Scientist: The target is the co-chaperone DjlA N-terminal domain-containing protein: MFNAITALFKQLIEGEDLAGSKNDNPNLAIACLLCEVAGADHQIDQAEKKAKHHLLERLLELTESEADQLLTQAEEQVKDAASLYEFTSQLRELSRPTRFELIKAMWEVAHADGEIDPIEEAVIRKTAELLYVDHSEFIRAKLSVIGE

The starting minibinder is: SERARRRLRRRYRRILRRLREAYDLAHEILAEYERTGGGSEEERQALREAIVRLGELIDAAYLDYRRRMAEIDAQ

Colleague: Every structure and every effect on binding here is a computed prediction, not a measurement.

Scientist: Binder Arg68, on helix 2, has no lasting target contact. Is p.Arg68Glu better, worse or equivalent?

Colleague: Better, by prediction, so it becomes the reference, our best design so far. Glu68 makes no lasting contact either, but binder Tyr23 and Tyr65 gain hydrogen bonds to target Arg125 and the Asp41 backbone, suggesting an indirect effect.

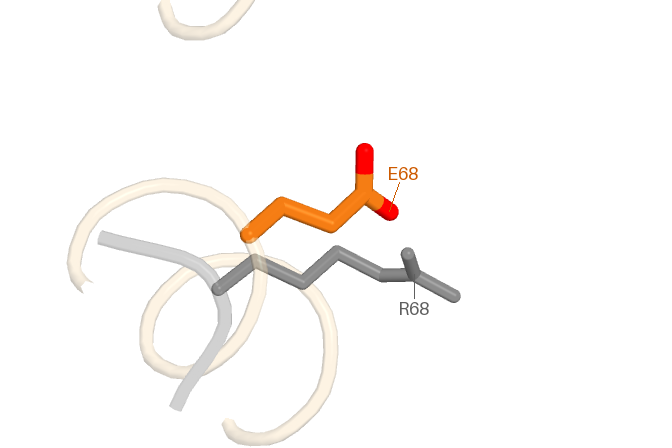
Binder p.Arg68Glu, old side chain gray and new orange, with no target residue (blue elsewhere) near enough to draw. These views use one predicted model apiece and draw its polar contacts as dashes; the description keeps to bonds found in a majority of the models.

Scientist: Could p.Arg17Gln, p.Tyr65Trp and p.Arg66Ile boost binding? Arg17 touches target Pro118, Tyr65 hydrogen-bonds to the target's Ala40–His42 stretch, and Arg66 pairs with target Glu36.

Colleague: No, predicted binding falls sharply. No reliable bound arrangement emerges, so contacts cannot identify the cause.

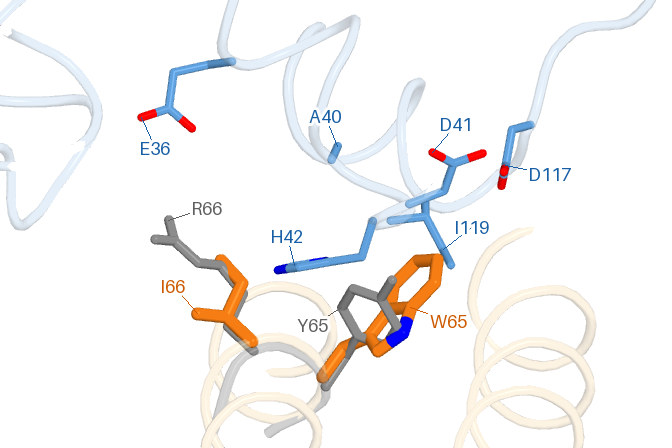
Binder p.Tyr65Trp and p.Arg66Ile on the reference pose, near target Glu36, Asp41 and His42.

Scientist: I need something at least as good as the reference. Does p.Arg20Ser qualify? On helix 1, Arg20 pairs with target Glu121 and touches Phe138, near Lys142.

Colleague: Yes, it is predicted to surpass the reference, and replaces it. Ser20 only grazes target Glu121 and Arg125. Binder Asp24 gains a salt bridge to that arginine, though it nears negative target Glu121, while binder Tyr23 and Asp59 lose their bonds to the arginine. Relieving repulsion from target Lys142 may help.

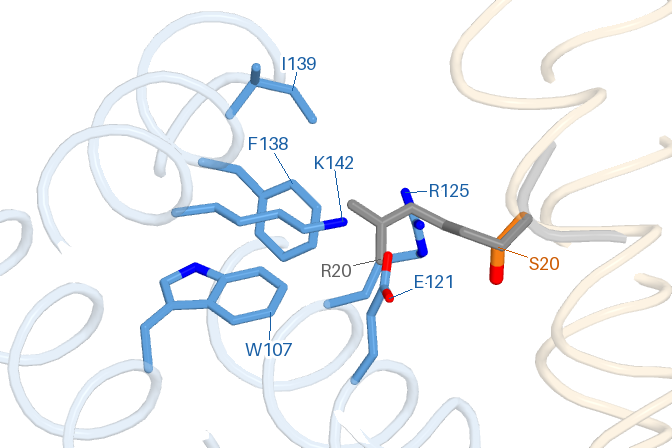
Binder p.Arg20Ser near target Glu121, Arg125, Phe138 and Lys142.

Scientist: Evaluate p.Arg9Glu, p.Arg17Gln and p.Asp24Glu together. Arg9 lies against target Asp41 and Gln43, Arg17 meets target Pro118, and Asp24 bonds to target Arg125 and His135.

Colleague: A far worse binder, computationally. Gln17 and Glu24 keep similar contacts, but Glu9 puts negative charge beside target Asp41, a plausible cause.

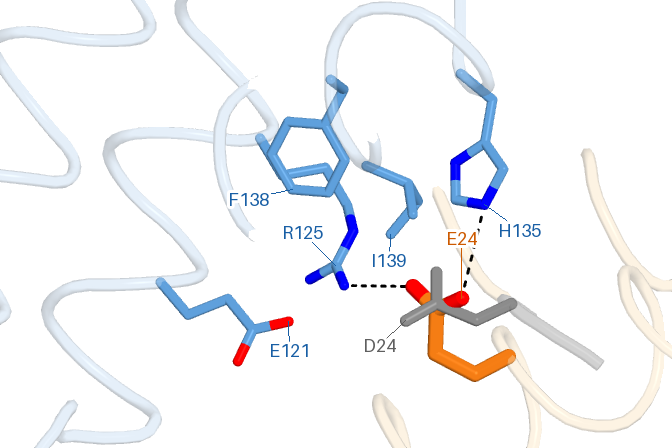
Binder p.Asp24Glu near target Glu121, Arg125 and His135.

Scientist: Might p.Arg13Asn, p.Met69Phe and p.Asp73Phe raise affinity? Arg13 forms salt bridges with target Asp41 and Asp117, while Met69 touches target His42 and Asp73 skims it.

Colleague: No, predicted binding stays level, and the reference stands. Asn13 hydrogen-bonds to the target's Ile119 backbone, perhaps offsetting the lost bridges. Phe69 still meets target His42, and Phe73 has no stable partner.

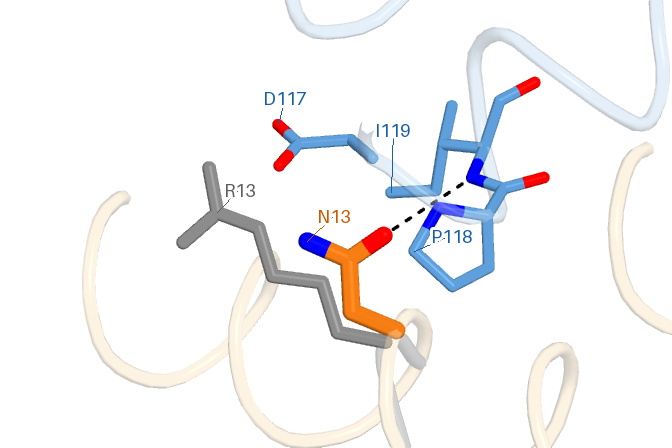
Binder p.Arg13Asn, with the old binder overlaid on the new pose, near target Asp117, Pro118 and Ile119.

Scientist: Does p.Arg17Tyr, where arginine rests on target Pro118, measure up to the reference?

Colleague: Yes, it is a predicted match, though not adopted. Tyrosine rests on the same proline, so this contact probably needs no charge.

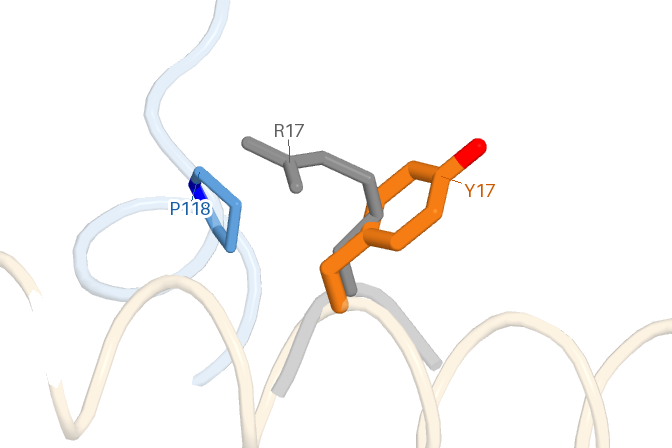
Binder p.Arg17Tyr beside target Pro118.

Scientist: How do p.Ser20Trp, p.Ile58Trp and p.Tyr65Gly compare? Ser20 skims target Glu121 and Arg125, Ile58 leans on that arginine, and Tyr65 contacts target Ala40–His42 and Ile119.

Colleague: Much worse in the prediction, with no dependable placement. Two bulky tryptophans might crowd target Arg125, but no replacement is isolated.

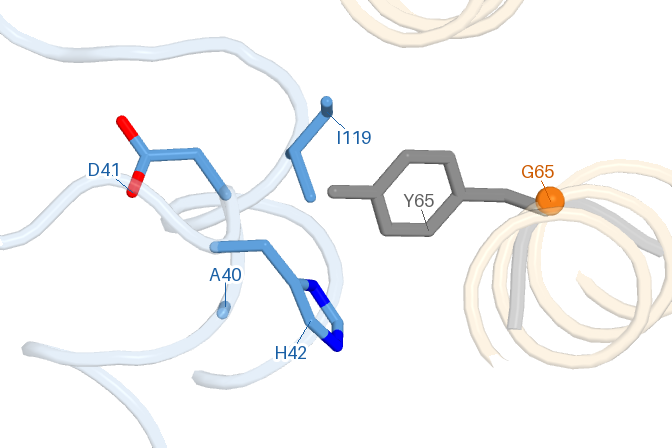
Binder p.Tyr65Gly on the reference pose, near target Ala40, Asp41, His42 and Ile119.

Scientist: Could p.Leu16Met, p.Asp59Arg and p.Tyr65Phe strengthen binding? Leu16 sits against target Pro118, Ile119 and Ala122, Asp59 pairs with target Lys126, and Tyr65 bonds to target Ala40–His42.

Colleague: No, a large loss is expected. Met16 keeps leucine's partners, Phe65 loses the hydrogen bonds, and Arg59 faces the likewise positive target Lys126. That repulsion may contribute.

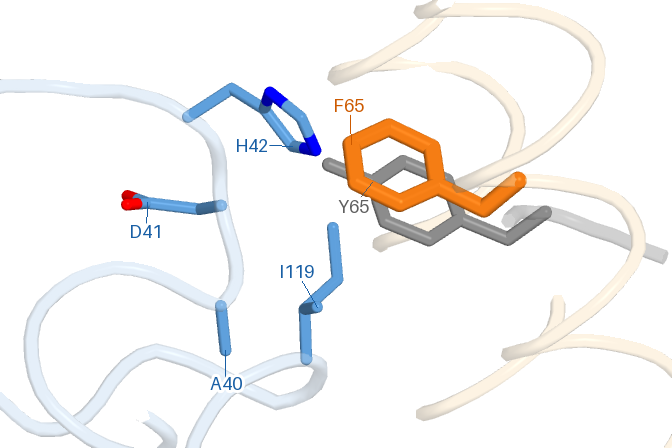
Binder p.Tyr65Phe near target Ala40, Asp41, His42 and Ile119.

Scientist: Does a mutant with p.Ser20Asp, p.His27Gln and p.Asp59Ser clear the bar? The old residues respectively graze target Glu121, touch His135 and pair with Lys126.

Colleague: No, it is predicted to fall far short, and its position is uncertain. Asp20 might repel target Glu121, though that is conjecture.

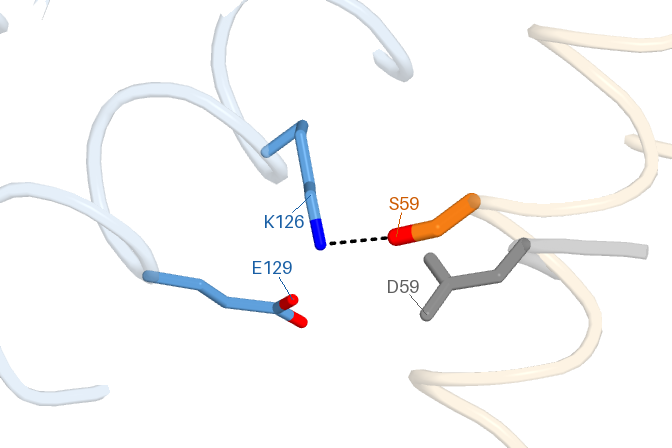
Binder p.Asp59Ser near target Lys126 and Glu129.

Scientist: Better, worse or equivalent: p.Arg9Leu, p.Ile58Lys and p.Arg66Ser? The originals respectively contact the target's Asp41–Gln43 loop, Arg125 and Glu36.

Colleague: Far worse, as modelled. Leu9 touches only target Asp41, Lys58 brings positive charge against target Arg125, and Ser66 loses the salt bridge. Each could cost something.

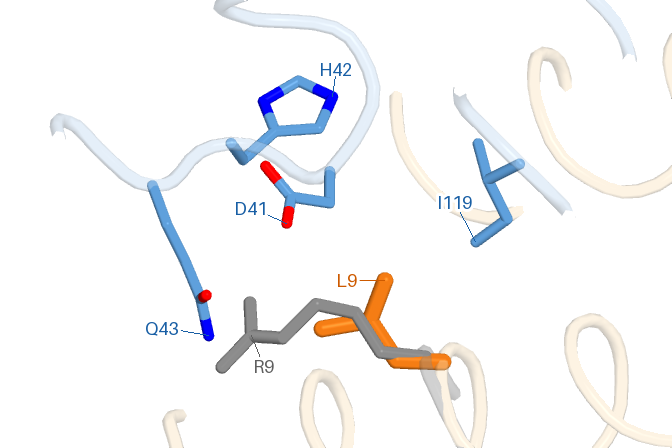
Binder p.Arg9Leu near target Asp41, His42 and Gln43.

Scientist: Would p.Arg9Asn, p.Arg13Leu and p.Leu16Ile improve affinity? Both arginines meet target Asp41, while Arg13 and Leu16 cover target Pro118 and Ile119.

Colleague: No, predicted affinity drops steeply, without a trustworthy complex. Altering three neighbours on one face of helix 1 may remove too much support at once.

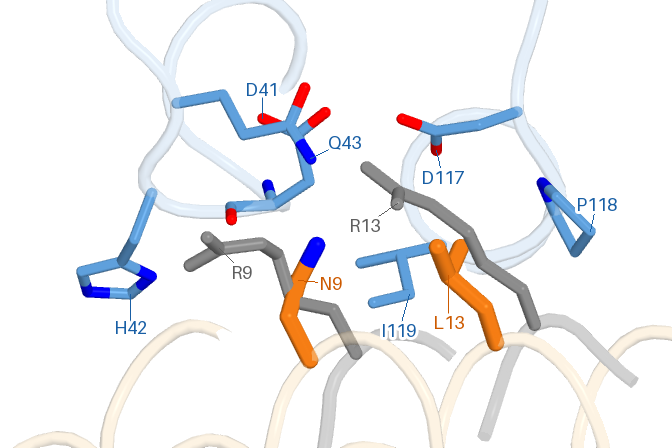
Binder p.Arg13Leu and p.Arg9Asn near target Asp41, Gln43, Asp117 and Ile119.

Scientist: Can p.Leu16Tyr, p.Asp24Asn and p.Tyr62Val at least equal the reference? Leu16 and Tyr62 together cover target Pro118, Ile119, Ala122 and Val123, and Asp24 pairs with target Arg125.

Colleague: No, the prediction puts this mutant far below it. Tyr16 retains only target Pro118, Val62 hardly reaches target Ala122, and Asn24 loses the salt bridge. Binder Arg13 also loses its bridge to target Asp41. Poorer coverage of the hydrophobic patch probably contributes.

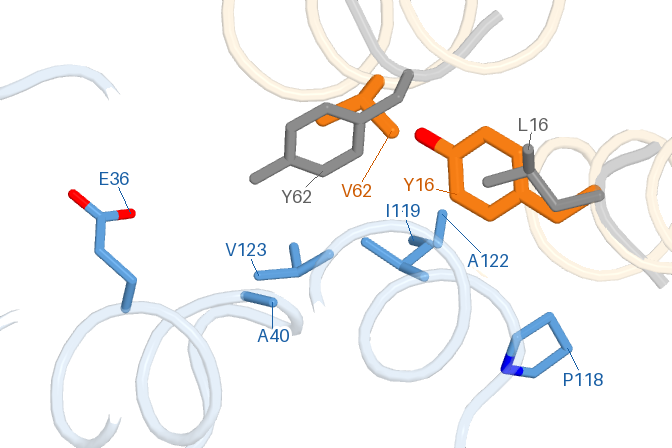
Binder p.Leu16Tyr and p.Tyr62Val near target Pro118, Ile119, Ala122 and Val123.

Scientist: Evaluate p.Leu16Gly, p.Ser20Trp and p.Asp59Glu. Leu16 covers that patch, Ser20 skims target Glu121 and Arg125, and Asp59 pairs with target Lys126.

Colleague: A much poorer predicted binder, with no settled docking. Glycine removes a hydrophobic side chain and tends to destabilize helices, while tryptophan may crowd the interface. Their effects cannot be separated.

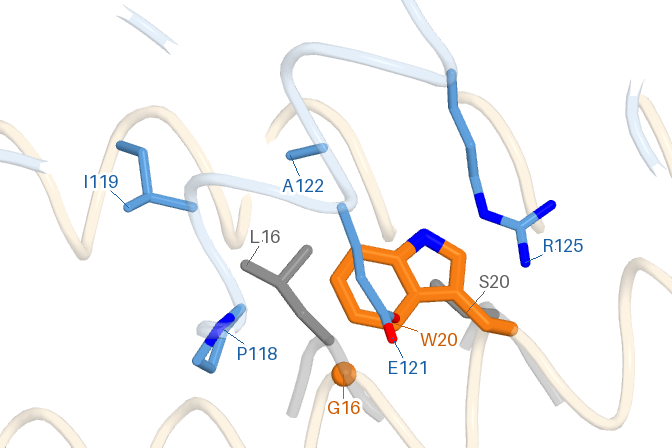
Binder p.Ser20Trp and p.Leu16Gly near target Pro118, Ile119, Glu121 and Arg125.

Scientist: Could p.Arg3Glu boost binding? Arg3, early in helix 1, has no persistent target partner.

Colleague: No, binding is expected to stay level, so the reference remains. Glu3 finds no partner either, which probably explains why reversing the charge matters little.

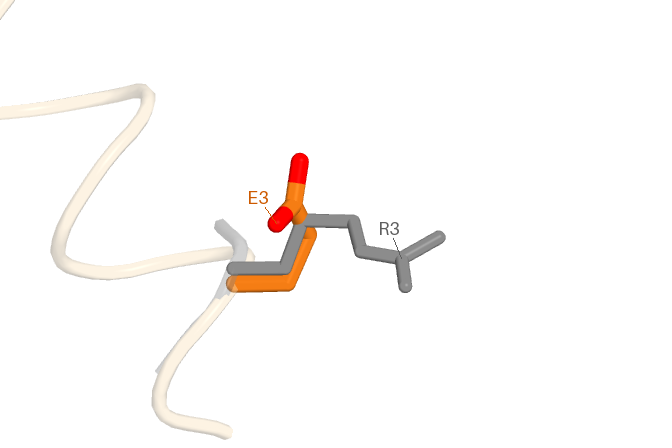
Binder p.Arg3Glu, with no target residue near enough to draw.

Scientist: Do p.Tyr23His, p.Ala50Leu and p.Asp59Trp clear the bar? Tyr23 lies against target Arg125 and His135, Ala50 has no regular contact, and Asp59 pairs with target Lys126 near Glu129.

Colleague: Yes, this mutant is predicted to exceed it and becomes the reference. The binder shifts: His23 hydrogen-bonds to target Arg125, Trp59 lies against target Leu84 and Lys126, and binder Ile58 gains contact with target Ala122. Leu50 stays unengaged. Added nonpolar contact and less repulsion from target Glu129 may outweigh the lost salt bridge, but no single replacement can be credited.

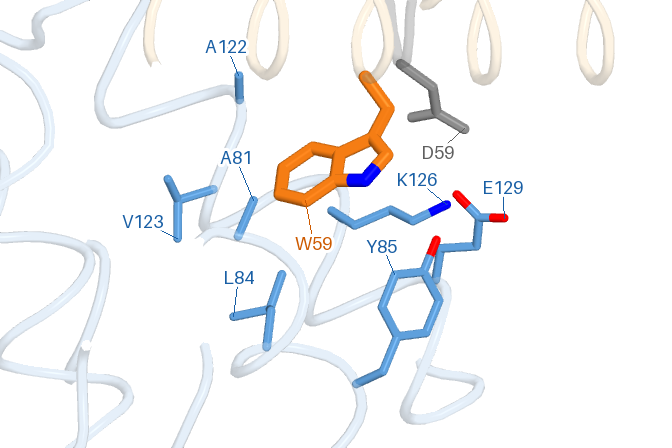
Binder p.Asp59Trp near target Leu84, Tyr85, Lys126 and Glu129.

Scientist: Is p.Ser20Pro better, worse or equivalent? Serine just brushes target Glu121 and Arg125.

Colleague: Worse, by prediction. Proline brushes the same residues, but binder Ile58 loses target Ala122. Lacking a backbone amide hydrogen, proline may distort helix 1.

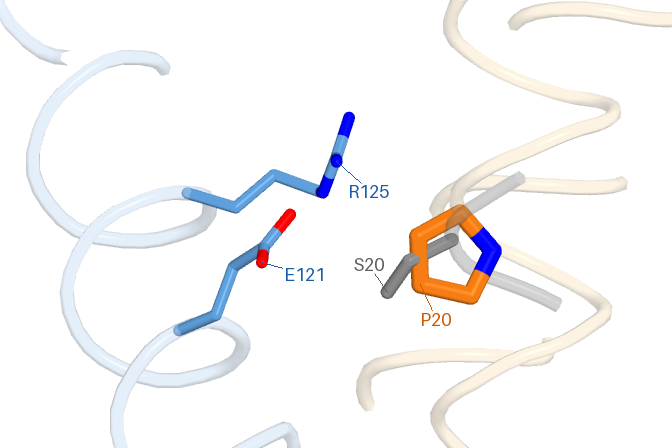
Binder p.Ser20Pro near target Glu121 and Arg125.

Scientist: Could p.Tyr65Asn tighten binding? Tyr65 hydrogen-bonds to target His42 and the Ala40 and Asp41 backbones, and touches Ile119.

Colleague: No, predicted binding is about unchanged, and tyrosine stays. Asn65 scarcely reaches target Ala40 and Ile119, but binder Tyr62 now touches target Ala40, and binder Arg66 bonds to the target's Val78 backbone. These may compensate, so Tyr65 looks dispensable in this background.

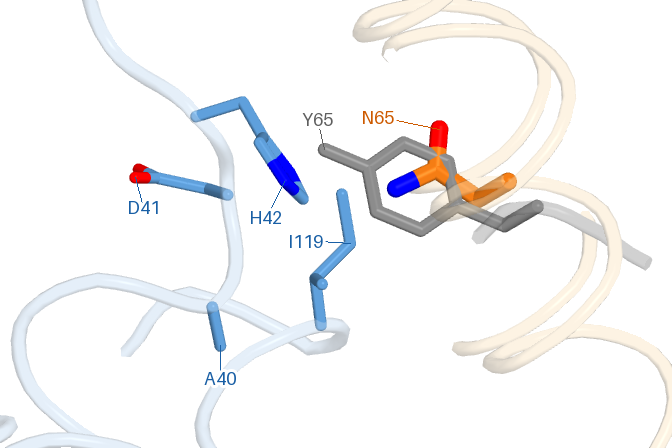
Binder p.Tyr65Asn near target Ala40, Asp41, His42 and Ile119.

Scientist: Which design is best overall?

Colleague: The one carrying p.Arg20Ser, p.Tyr23His, p.Ala50Leu, p.Asp59Trp and p.Arg68Glu. Its interface is confidently modelled, and it is predicted to bind far better than the start: SERARRRLRRRYRRILRRLSEAHDLAHEILAEYERTGGGSEEERQALRELIVRLGELIWAAYLDYRREMAEIDAQ

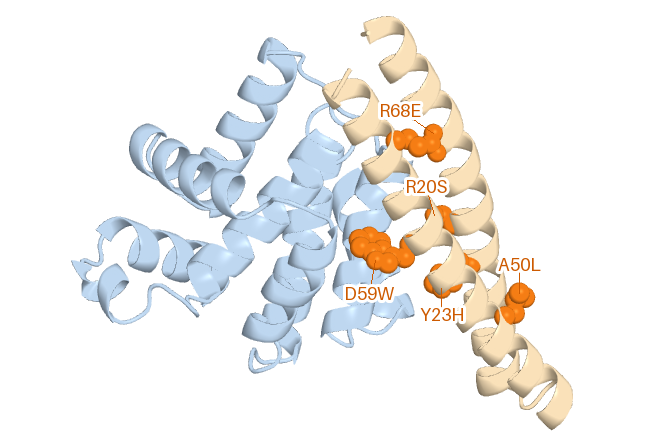
The final complex, target pale blue and binder pale orange, with side chains that differ from the start as orange spheres.

Scientist: What does this target want from a binder?

Colleague: The predictions favor hydrophobic coverage of target Pro118, Ile119, Ala122 and Val123 by binder Leu16, Ile58 and Tyr62, with a large aromatic at 59 reaching target Leu84. Around that core, they favor complementary charges: binder Arg9 by target Asp41, binder Asp24 by target Arg125, and binder Arg66 by target Glu36. Most of this is inferred from combined replacements.

At binder position 20, small serine beats arginine and proline. Positions 13 and 65 can accept asparagine despite their extensive contacts, and 17 accepts tyrosine. Glutamate is favored at 68 even without direct contact. The predictions argue against stripping the hydrophobic core, putting bulk or proline at 20, and placing like charges beside target Asp41, Arg125 or Lys126.